The target was a RecQ-1-like helix-turn-helix domain-containing protein from Bacteroidota, possibly represented here by a single domain. Its site combined a short, largely acidic stretch with the end of the chain.

Target sequence: MKSIVNKSGQKVNIITNIDRKLPLEDIAKSQGKEIGELIKEIENIVASGTKINIDYHLNNILDEDTQQEIYDYFLEDAESDDISAAYDEFDGDFSEEELRLMKIKFMSEMAN

Starting nanobody: EVQLVESGGGLVQAGGSLRLSCVASGITIDKRPMAWYRQPPGNERDWVATITKKLPLYADSVKGRFTVSRDNAKNTLYLQMNSLEPEDTATYYCWDGTRNIWGQGTLVTVSS

Backbone model:
Amino acid sequence: MKSIVNKSGQKVNIITNIDRKLPLEDIAKSQGKEIGELIKEIENIVASGTKINIDYHLNNILDEDTQQEIYDYFLEDAESDDISAAYDEFDGDFSEEELRLMKIKFMSEMAN
Amino acid sequence: EVQLVESGGGLVQAGGSLRLSCVASGITIDKRPMAWYRQPPGNERDWVATITKKLPLYADSVKGRFTVSRDNAKNTLYLQMNSLEPEDTATYYCWDGTRNIWGQGTLVTVSS
């Protein structure tokens, strides 16, 4: 018998697996999602006020100086949270996915 | 001593608007991350909105309906709440992220 998984159950599963530091690629696969879809769901979870730590993933894809540069943009210079505005600010040097991951980190720290 | 004092809560009909104020004393709010949280009756405290130096951030549930702002001359943080729904019923709290200081809260009741 197939279980019906509601959105609350998916949210809890995502949070639990991130707390266990499972690769985001594996979490996405386990839910039948592309990684971009998972990242948007993580953004939604943080936007609801849940703190999520994705540093383990970020540290594998962006060096510390780059992370600080993007973080400082959100903290000091950004006037909107729109990813396309961030993308244009950096002249396309970072993908929208990388910028969204950094936005997730920034929001998670600001939404204590 | 740092104090945050919220005001502007009350009873309002669904579809209506309210503006909450948070007057800060003992600190200058003009460059600090400040936030609004809310606690619905019998539930946990939820993040609503944060404003950093220039960037407002919103929970998905209020995006497009609520606006966070500040008036540096009055040392006051605002939350403009439009298109209110019964689910917005909560005690609303102002938060200073730097010192982790909370206000006393102001009750908003949205009737259907």

On the target, the site ran from helical F74–D77 into the loop A78–D81, and included F106, M110, the terminal A111 and N112, and a patch at A47 and S48. Numbering is sequential along each chain rather than by an antibody scheme. All structures and binding effects described here were computed, not measured. Each candidate was made from the best design so far, the incumbent, and compared with it.

## Candidate 1: L57F and N100S

In the nanobody's CDR2, L57 rested against target D81 and F106, while N100 in CDR3 only grazed target N112. The predicted effect of replacing both was negative, and the starting design remained the incumbent. No reliable pose emerged. The phenylalanine ring may have crowded F106, although N100S could also have contributed.

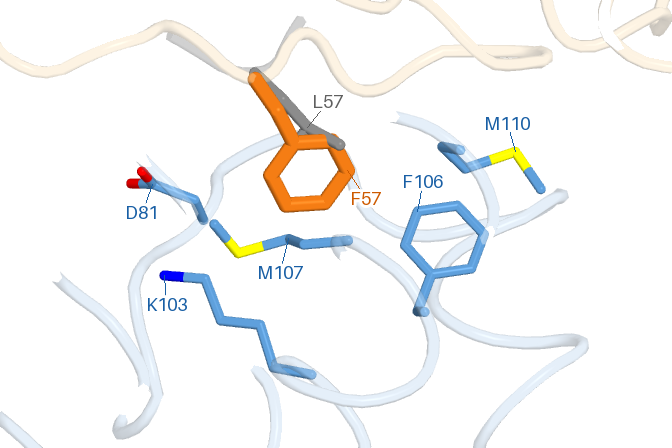
L57F near target D81, F106 and M110, with the old side chain gray, the new one orange and target residues blue. The close-ups each come from a single predicted structure, whose polar contacts are dashed; the text follows the consensus of the predictions, so the two can differ.

## Candidate 2: T52A and N100K

T52 in CDR2 lay against target F106, and N100 was at the edge of the interface. The calculation strongly favored this pair, which became the incumbent. A52 touched target L75, K100 had no lasting partner, and binder L57 traded D81 for M110. A small nonpolar side chain may have fitted this hydrophobic patch better than threonine, but neither replacement was tested alone.

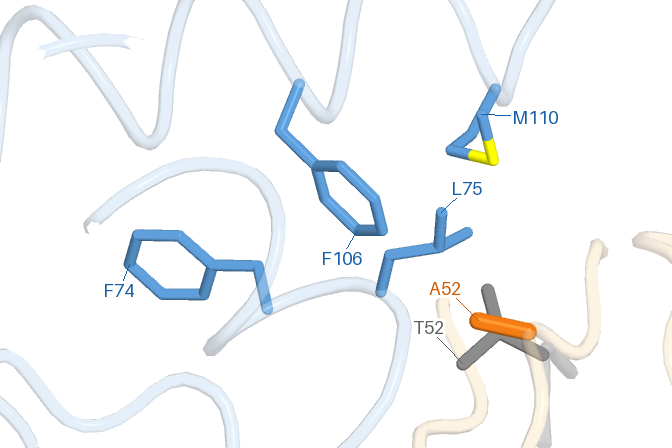
T52A beside target F74, L75, F106 and M110.

## Candidate 3: L55V and A59W

Both positions were in CDR2. L55 nestled among target F74, A78, S80 and D81, whereas A59 just reached target A47. The predicted effect was strongly negative, with no dependable pose. Valine is shorter than leucine and may have underfilled the niche, or the bulky tryptophan may have obstructed the approach.

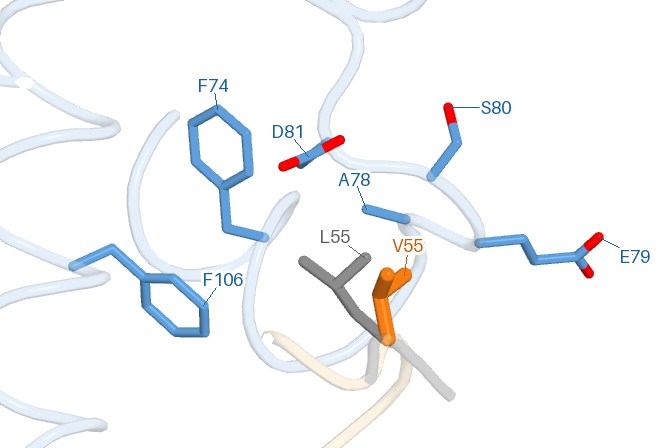
L55V near target F74 and A78–D81, with the variant laid onto the earlier pose.

## Candidate 4: L55P and P56I

These replacements moved a proline back one position in CDR2, altering L55 in its niche and P56, which brushed target E79. The calculation heavily disfavored them and gave no trustworthy pose. Because proline restricts backbone angles, moving it could have reshaped the loop as well as removing leucine's packing.

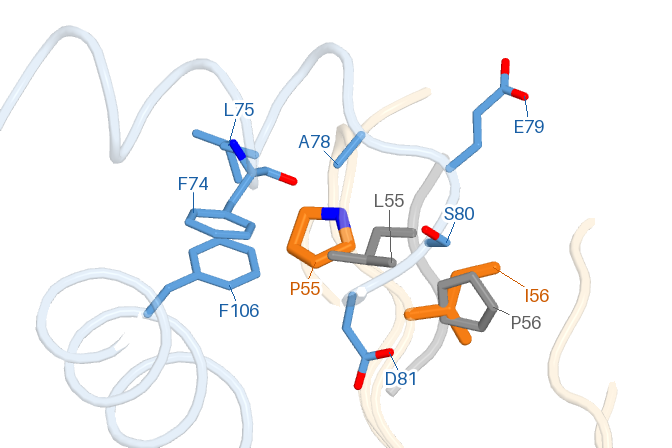
L55P and P56I near target F74 and A78–D81, with the variant laid onto the earlier pose.

## Candidate 5: K53Y and A59Y

K53 in CDR2 lay against target E76 and made a backbone-to-backbone hydrogen bond with target L75; A59 was marginal to A47. Tyrosine at both positions had a large negative predicted effect, and the binder could not be placed with confidence. Losing a positive charge beside acidic residues was one plausible cause, and bulk at 59 another.

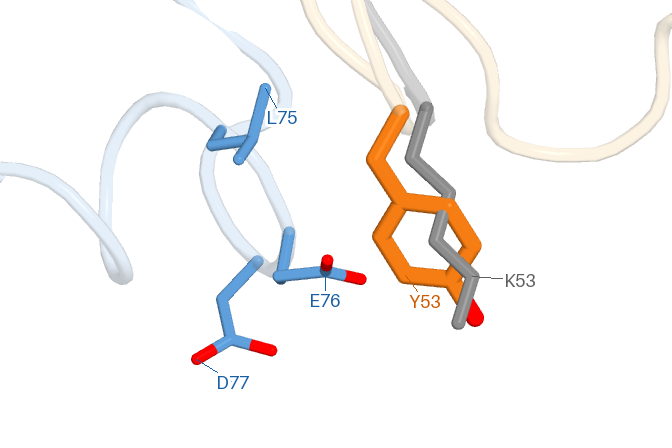
K53Y near target L75, E76 and D77, with the variant laid onto the earlier pose.

## Candidate 6: P33A and L55I

P33 in CDR1 pressed on target M110, and L55 sat between target F74 and the acidic loop. This candidate was strongly disfavored by the calculation, leaving the pose uncertain. Isoleucine matches leucine in size but branches nearer the backbone, so shape may have mattered. Alanine also offered M110 less surface than proline.

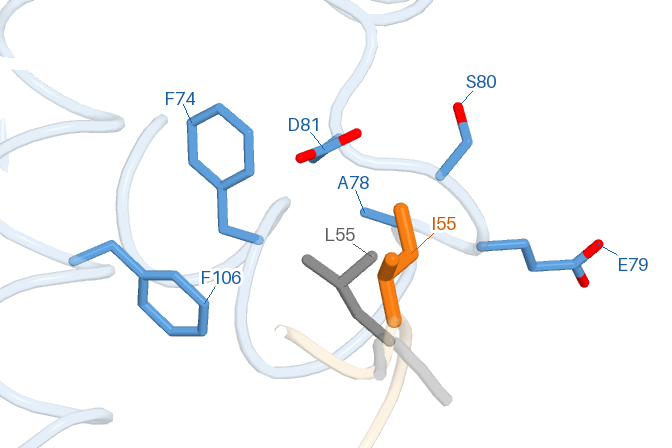
L55I near target F74 and A78–D81, with the variant laid onto the earlier pose.

## Candidate 7: P56E and A59L

Binder P56 and A59 made only glancing contact, with target E79 and A47 respectively. The predicted effect was essentially neutral, and the incumbent stayed. E56 found no steady partner, while L59 reached target S48. Binder K54 gained a salt bridge to E79, L55 reached F106, and L57 moved from M110 to D81. These peripheral positions apparently tolerated some change, but the new contacts brought no net benefit.

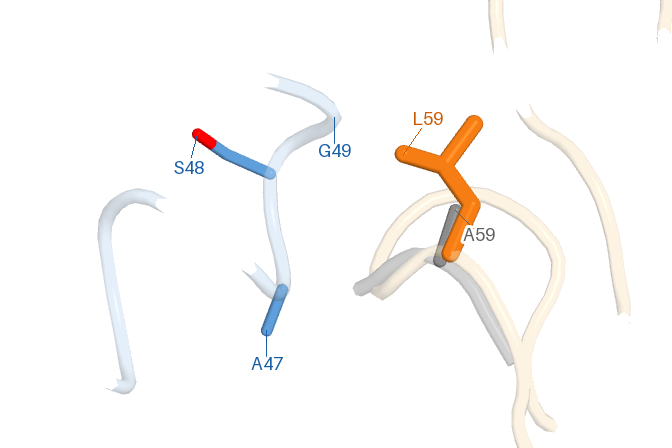
A59L beside target A47, S48 and G49.

## Candidate 8: L55R and W95Q

L55 occupied its niche by target F74 and A78, and W95 in CDR3 skimmed target N112. The calculation came out heavily against the pair, and no credible pose was found. Arginine might seem suited to an acidic loop, but burying its charge could be costly. Removing tryptophan may also have disturbed the nanobody's own packing.

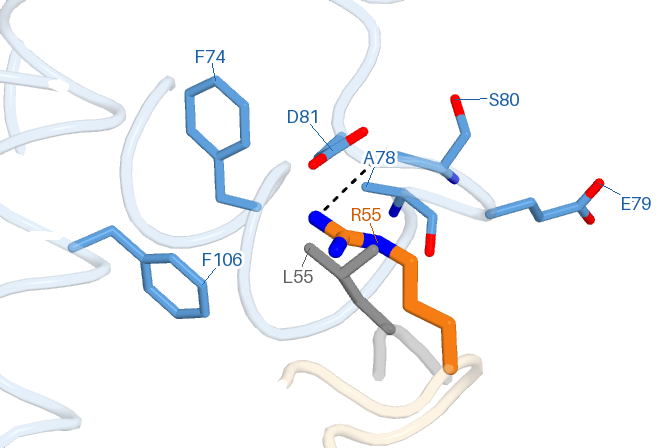
L55R near target F74, A78–D81 and F106.

## Candidate 9: T28D and T98E

Neither T28 in CDR1 nor T98 in CDR3 had a steady contact with the target. Making both acidic had a positive predicted effect, and this became the incumbent. Neither new side chain engaged the target either, so the contacts did not explain the gain.

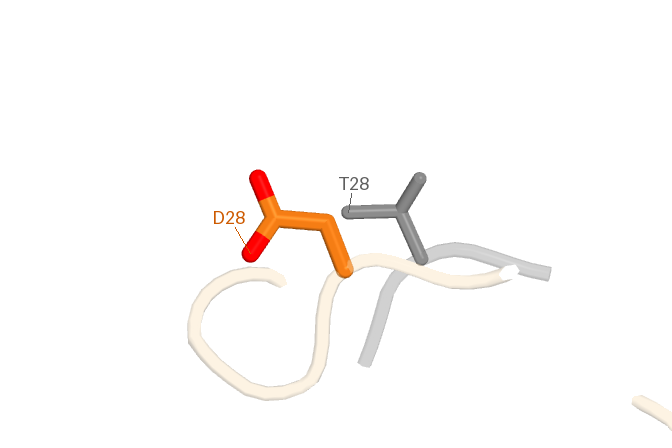
T28D, with no target residue close enough to be drawn.

## Candidate 10: P33L and L55N

P33 touched target M110, and L55 now supplemented its packing with a backbone hydrogen bond to target A78. The predicted effect was sharply negative, and no convincing pose remained. Asparagine resembles leucine in outline but is polar, which may have suited F74 and A78 poorly. The share due to P33L could not be separated.

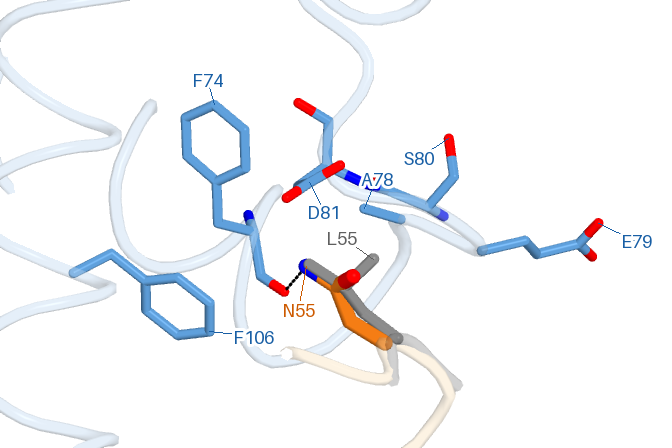
L55N near target F74, A78–D81 and F106.

## Candidate 11: L55F and L57F

L55 lay along the target's acidic loop, while L57 contacted target F106, M107 and M110. The two aromatic replacements were strongly disfavored, yielding no reliable pose. Both kept hydrophobic character, so excess bulk or rigidity was the likelier problem.

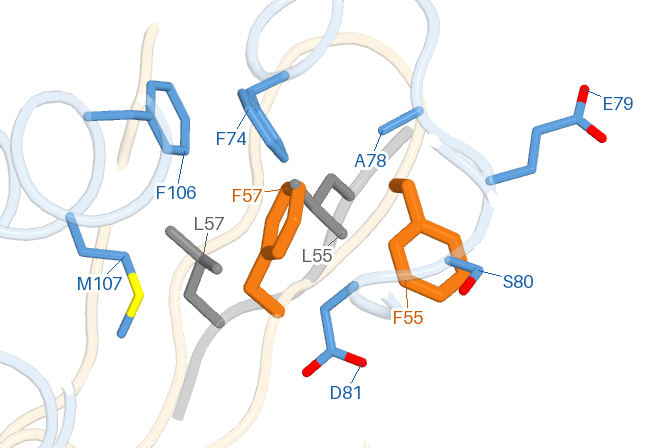
L55F and L57F near target F74, A78–D81, F106 and M107.

## Candidate 12: I29V and G97F

Binder I29 in CDR1 and G97 in CDR3 both lacked persistent target contacts. The calculation favored their replacement, and the candidate took over as incumbent. V29 remained unengaged, but F97 settled against target M110. Binder P33 gained L75 and W47 gained N112, while L55 lost F74, L57 lost M110, and D60 lost a backbone hydrogen bond to A47. Aromatic rings pack well against methionine, making F97 the likelier contributor, though it was not isolated.

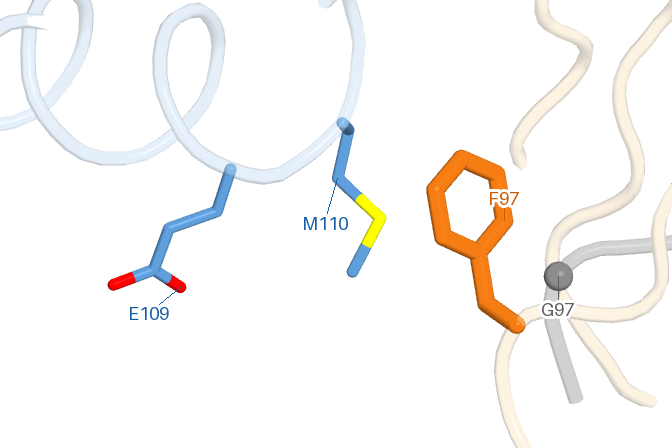
G97F beside target E109 and M110.

## Candidate 13: P33R and L55P

P33 now spanned target L75 and M110, and L55 touched target A78, S80 and D81. A large negative effect was predicted, with no well-defined pose. Arginine would have brought charge into a nonpolar patch, while proline would have shortened the side chain at 55 and constrained its backbone. Either could have been enough.

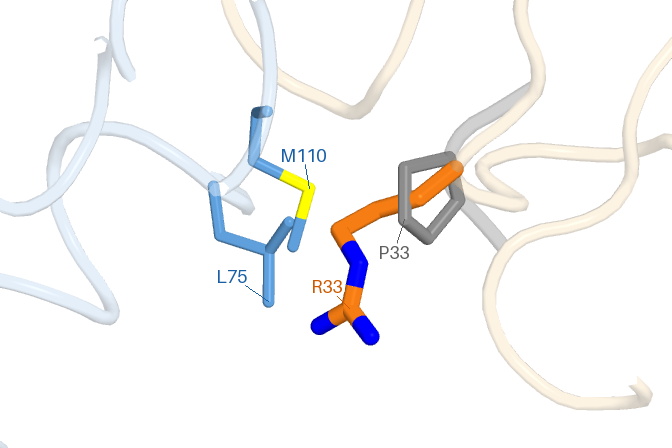
P33R near target L75 and M110, with the variant laid onto the earlier pose.

## Candidate 14: P33L and K53N

P33 contacted target L75 and M110, and K53 formed a salt bridge with target E76 alongside its backbone bond to L75. The calculation strongly disfavored this candidate. L33 nevertheless kept both of proline's partners. N53 retained the L75 bond and hydrogen-bonded to the E76 backbone, but the salt bridge was gone, and binder K54 lost D77. The missing charge was a likely cause, although leucine may also have fitted less well.

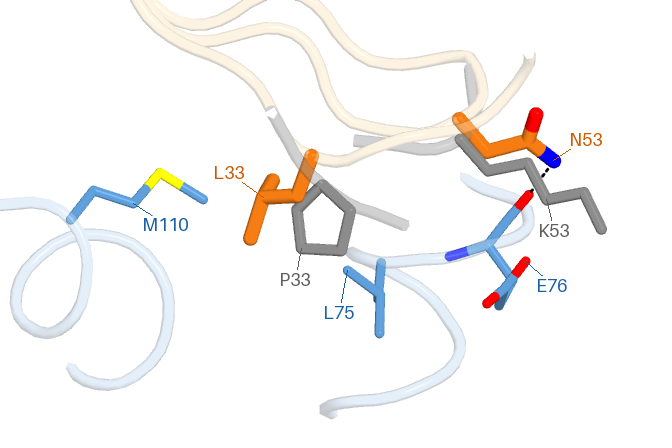
K53N and P33L beside target L75, E76 and M110.

## Candidate 15: P33V and F97L

Binder P33 and F97 both lay against target M110, with P33 also reaching L75. The predicted effect was negative. V33 and L97 each kept M110, but position 33 lost L75, binder W47 lost N112 and K54 lost D77. New contacts from binder Y37 to the A111 backbone and from L57 to M110 did not compensate. The two rings may have matched this surface better than branched side chains.

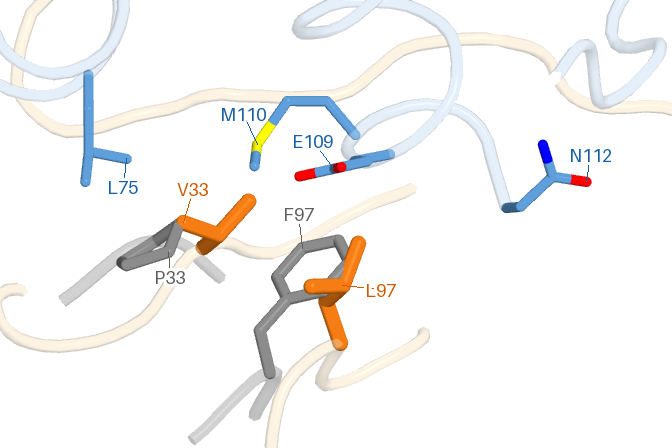
P33V and F97L near target L75, E109, M110 and N112.

## Candidate 16: K53E and L55A

K53 paired with target E76, and L55 lay against target A78, S80 and D81. The predicted effect was strongly negative, and the binder adopted a different pose. E53 formed a salt bridge with target K29, while A55 had no stable contact. Reversing the charge and trimming the leucine probably removed two anchors of the original pose.

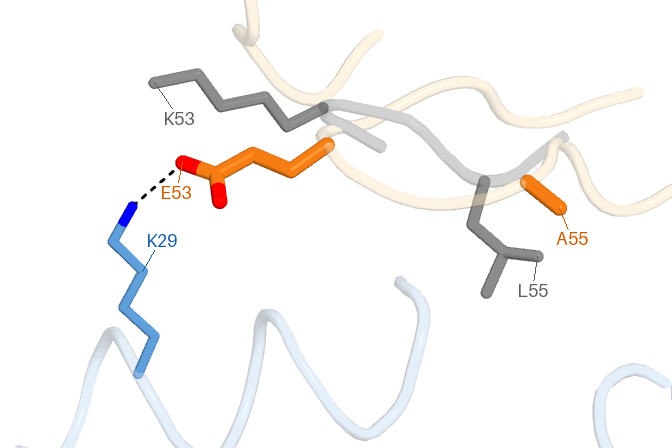
L55A and K53E with target K29, the old binder laid onto the new pose.

## What the predictions favored

The best design overall was candidate 12, carrying T28D, I29V, T52A, G97F, T98E and N100K. The calculation strongly favored it over the start and modelled its interface with confidence.

Final sequence: EVQLVESGGGLVQAGGSLRLSCVASGIDVDKRPMAWYRQPPGNERDWVATIAKKLPLYADSVKGRFTVSRDNAKNTLYLQMNSLEPEDTATYYCWDFERKIWGQGTLVTVSS

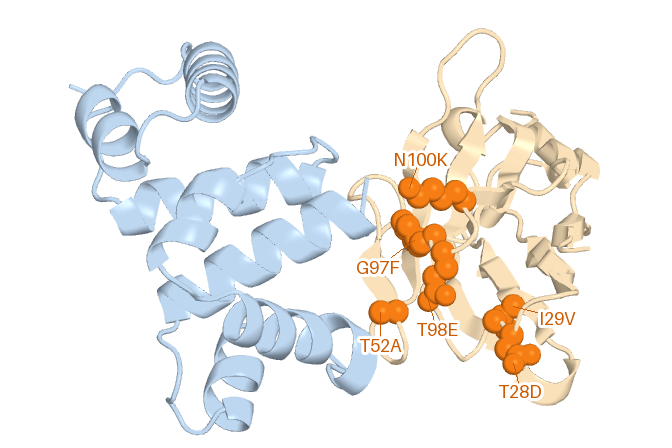
The final complex, with the target pale blue, the binder pale orange and side chains that differ from the start as orange spheres.

Against target L75 and M110, the predictions favored nonpolar side chains of particular shapes: proline at binder position 33, alanine at 52 and phenylalanine at 97. Binder T50 and framework Y37 hydrogen-bonded to the backbone of M110 and N112 respectively, while W47 and L57 covered A111. Of these four, only L57 was varied, and both candidates with phenylalanine there were disfavored.

Along the acidic stretch, the favored design kept K53 paired with E76, K54 beside D77 and E79, and leucine at 55 against A78, S80 and D81. Every candidate that replaced L55 or K53 was strongly disfavored, and none that replaced P33 was favored. Since replacements always came in pairs, these preferences remained inferences. On that evidence, the predictions argued against altering the leucine at 55, removing the positive charge at 53, giving up the proline at 33, or placing aromatic bulk at 57 or 59.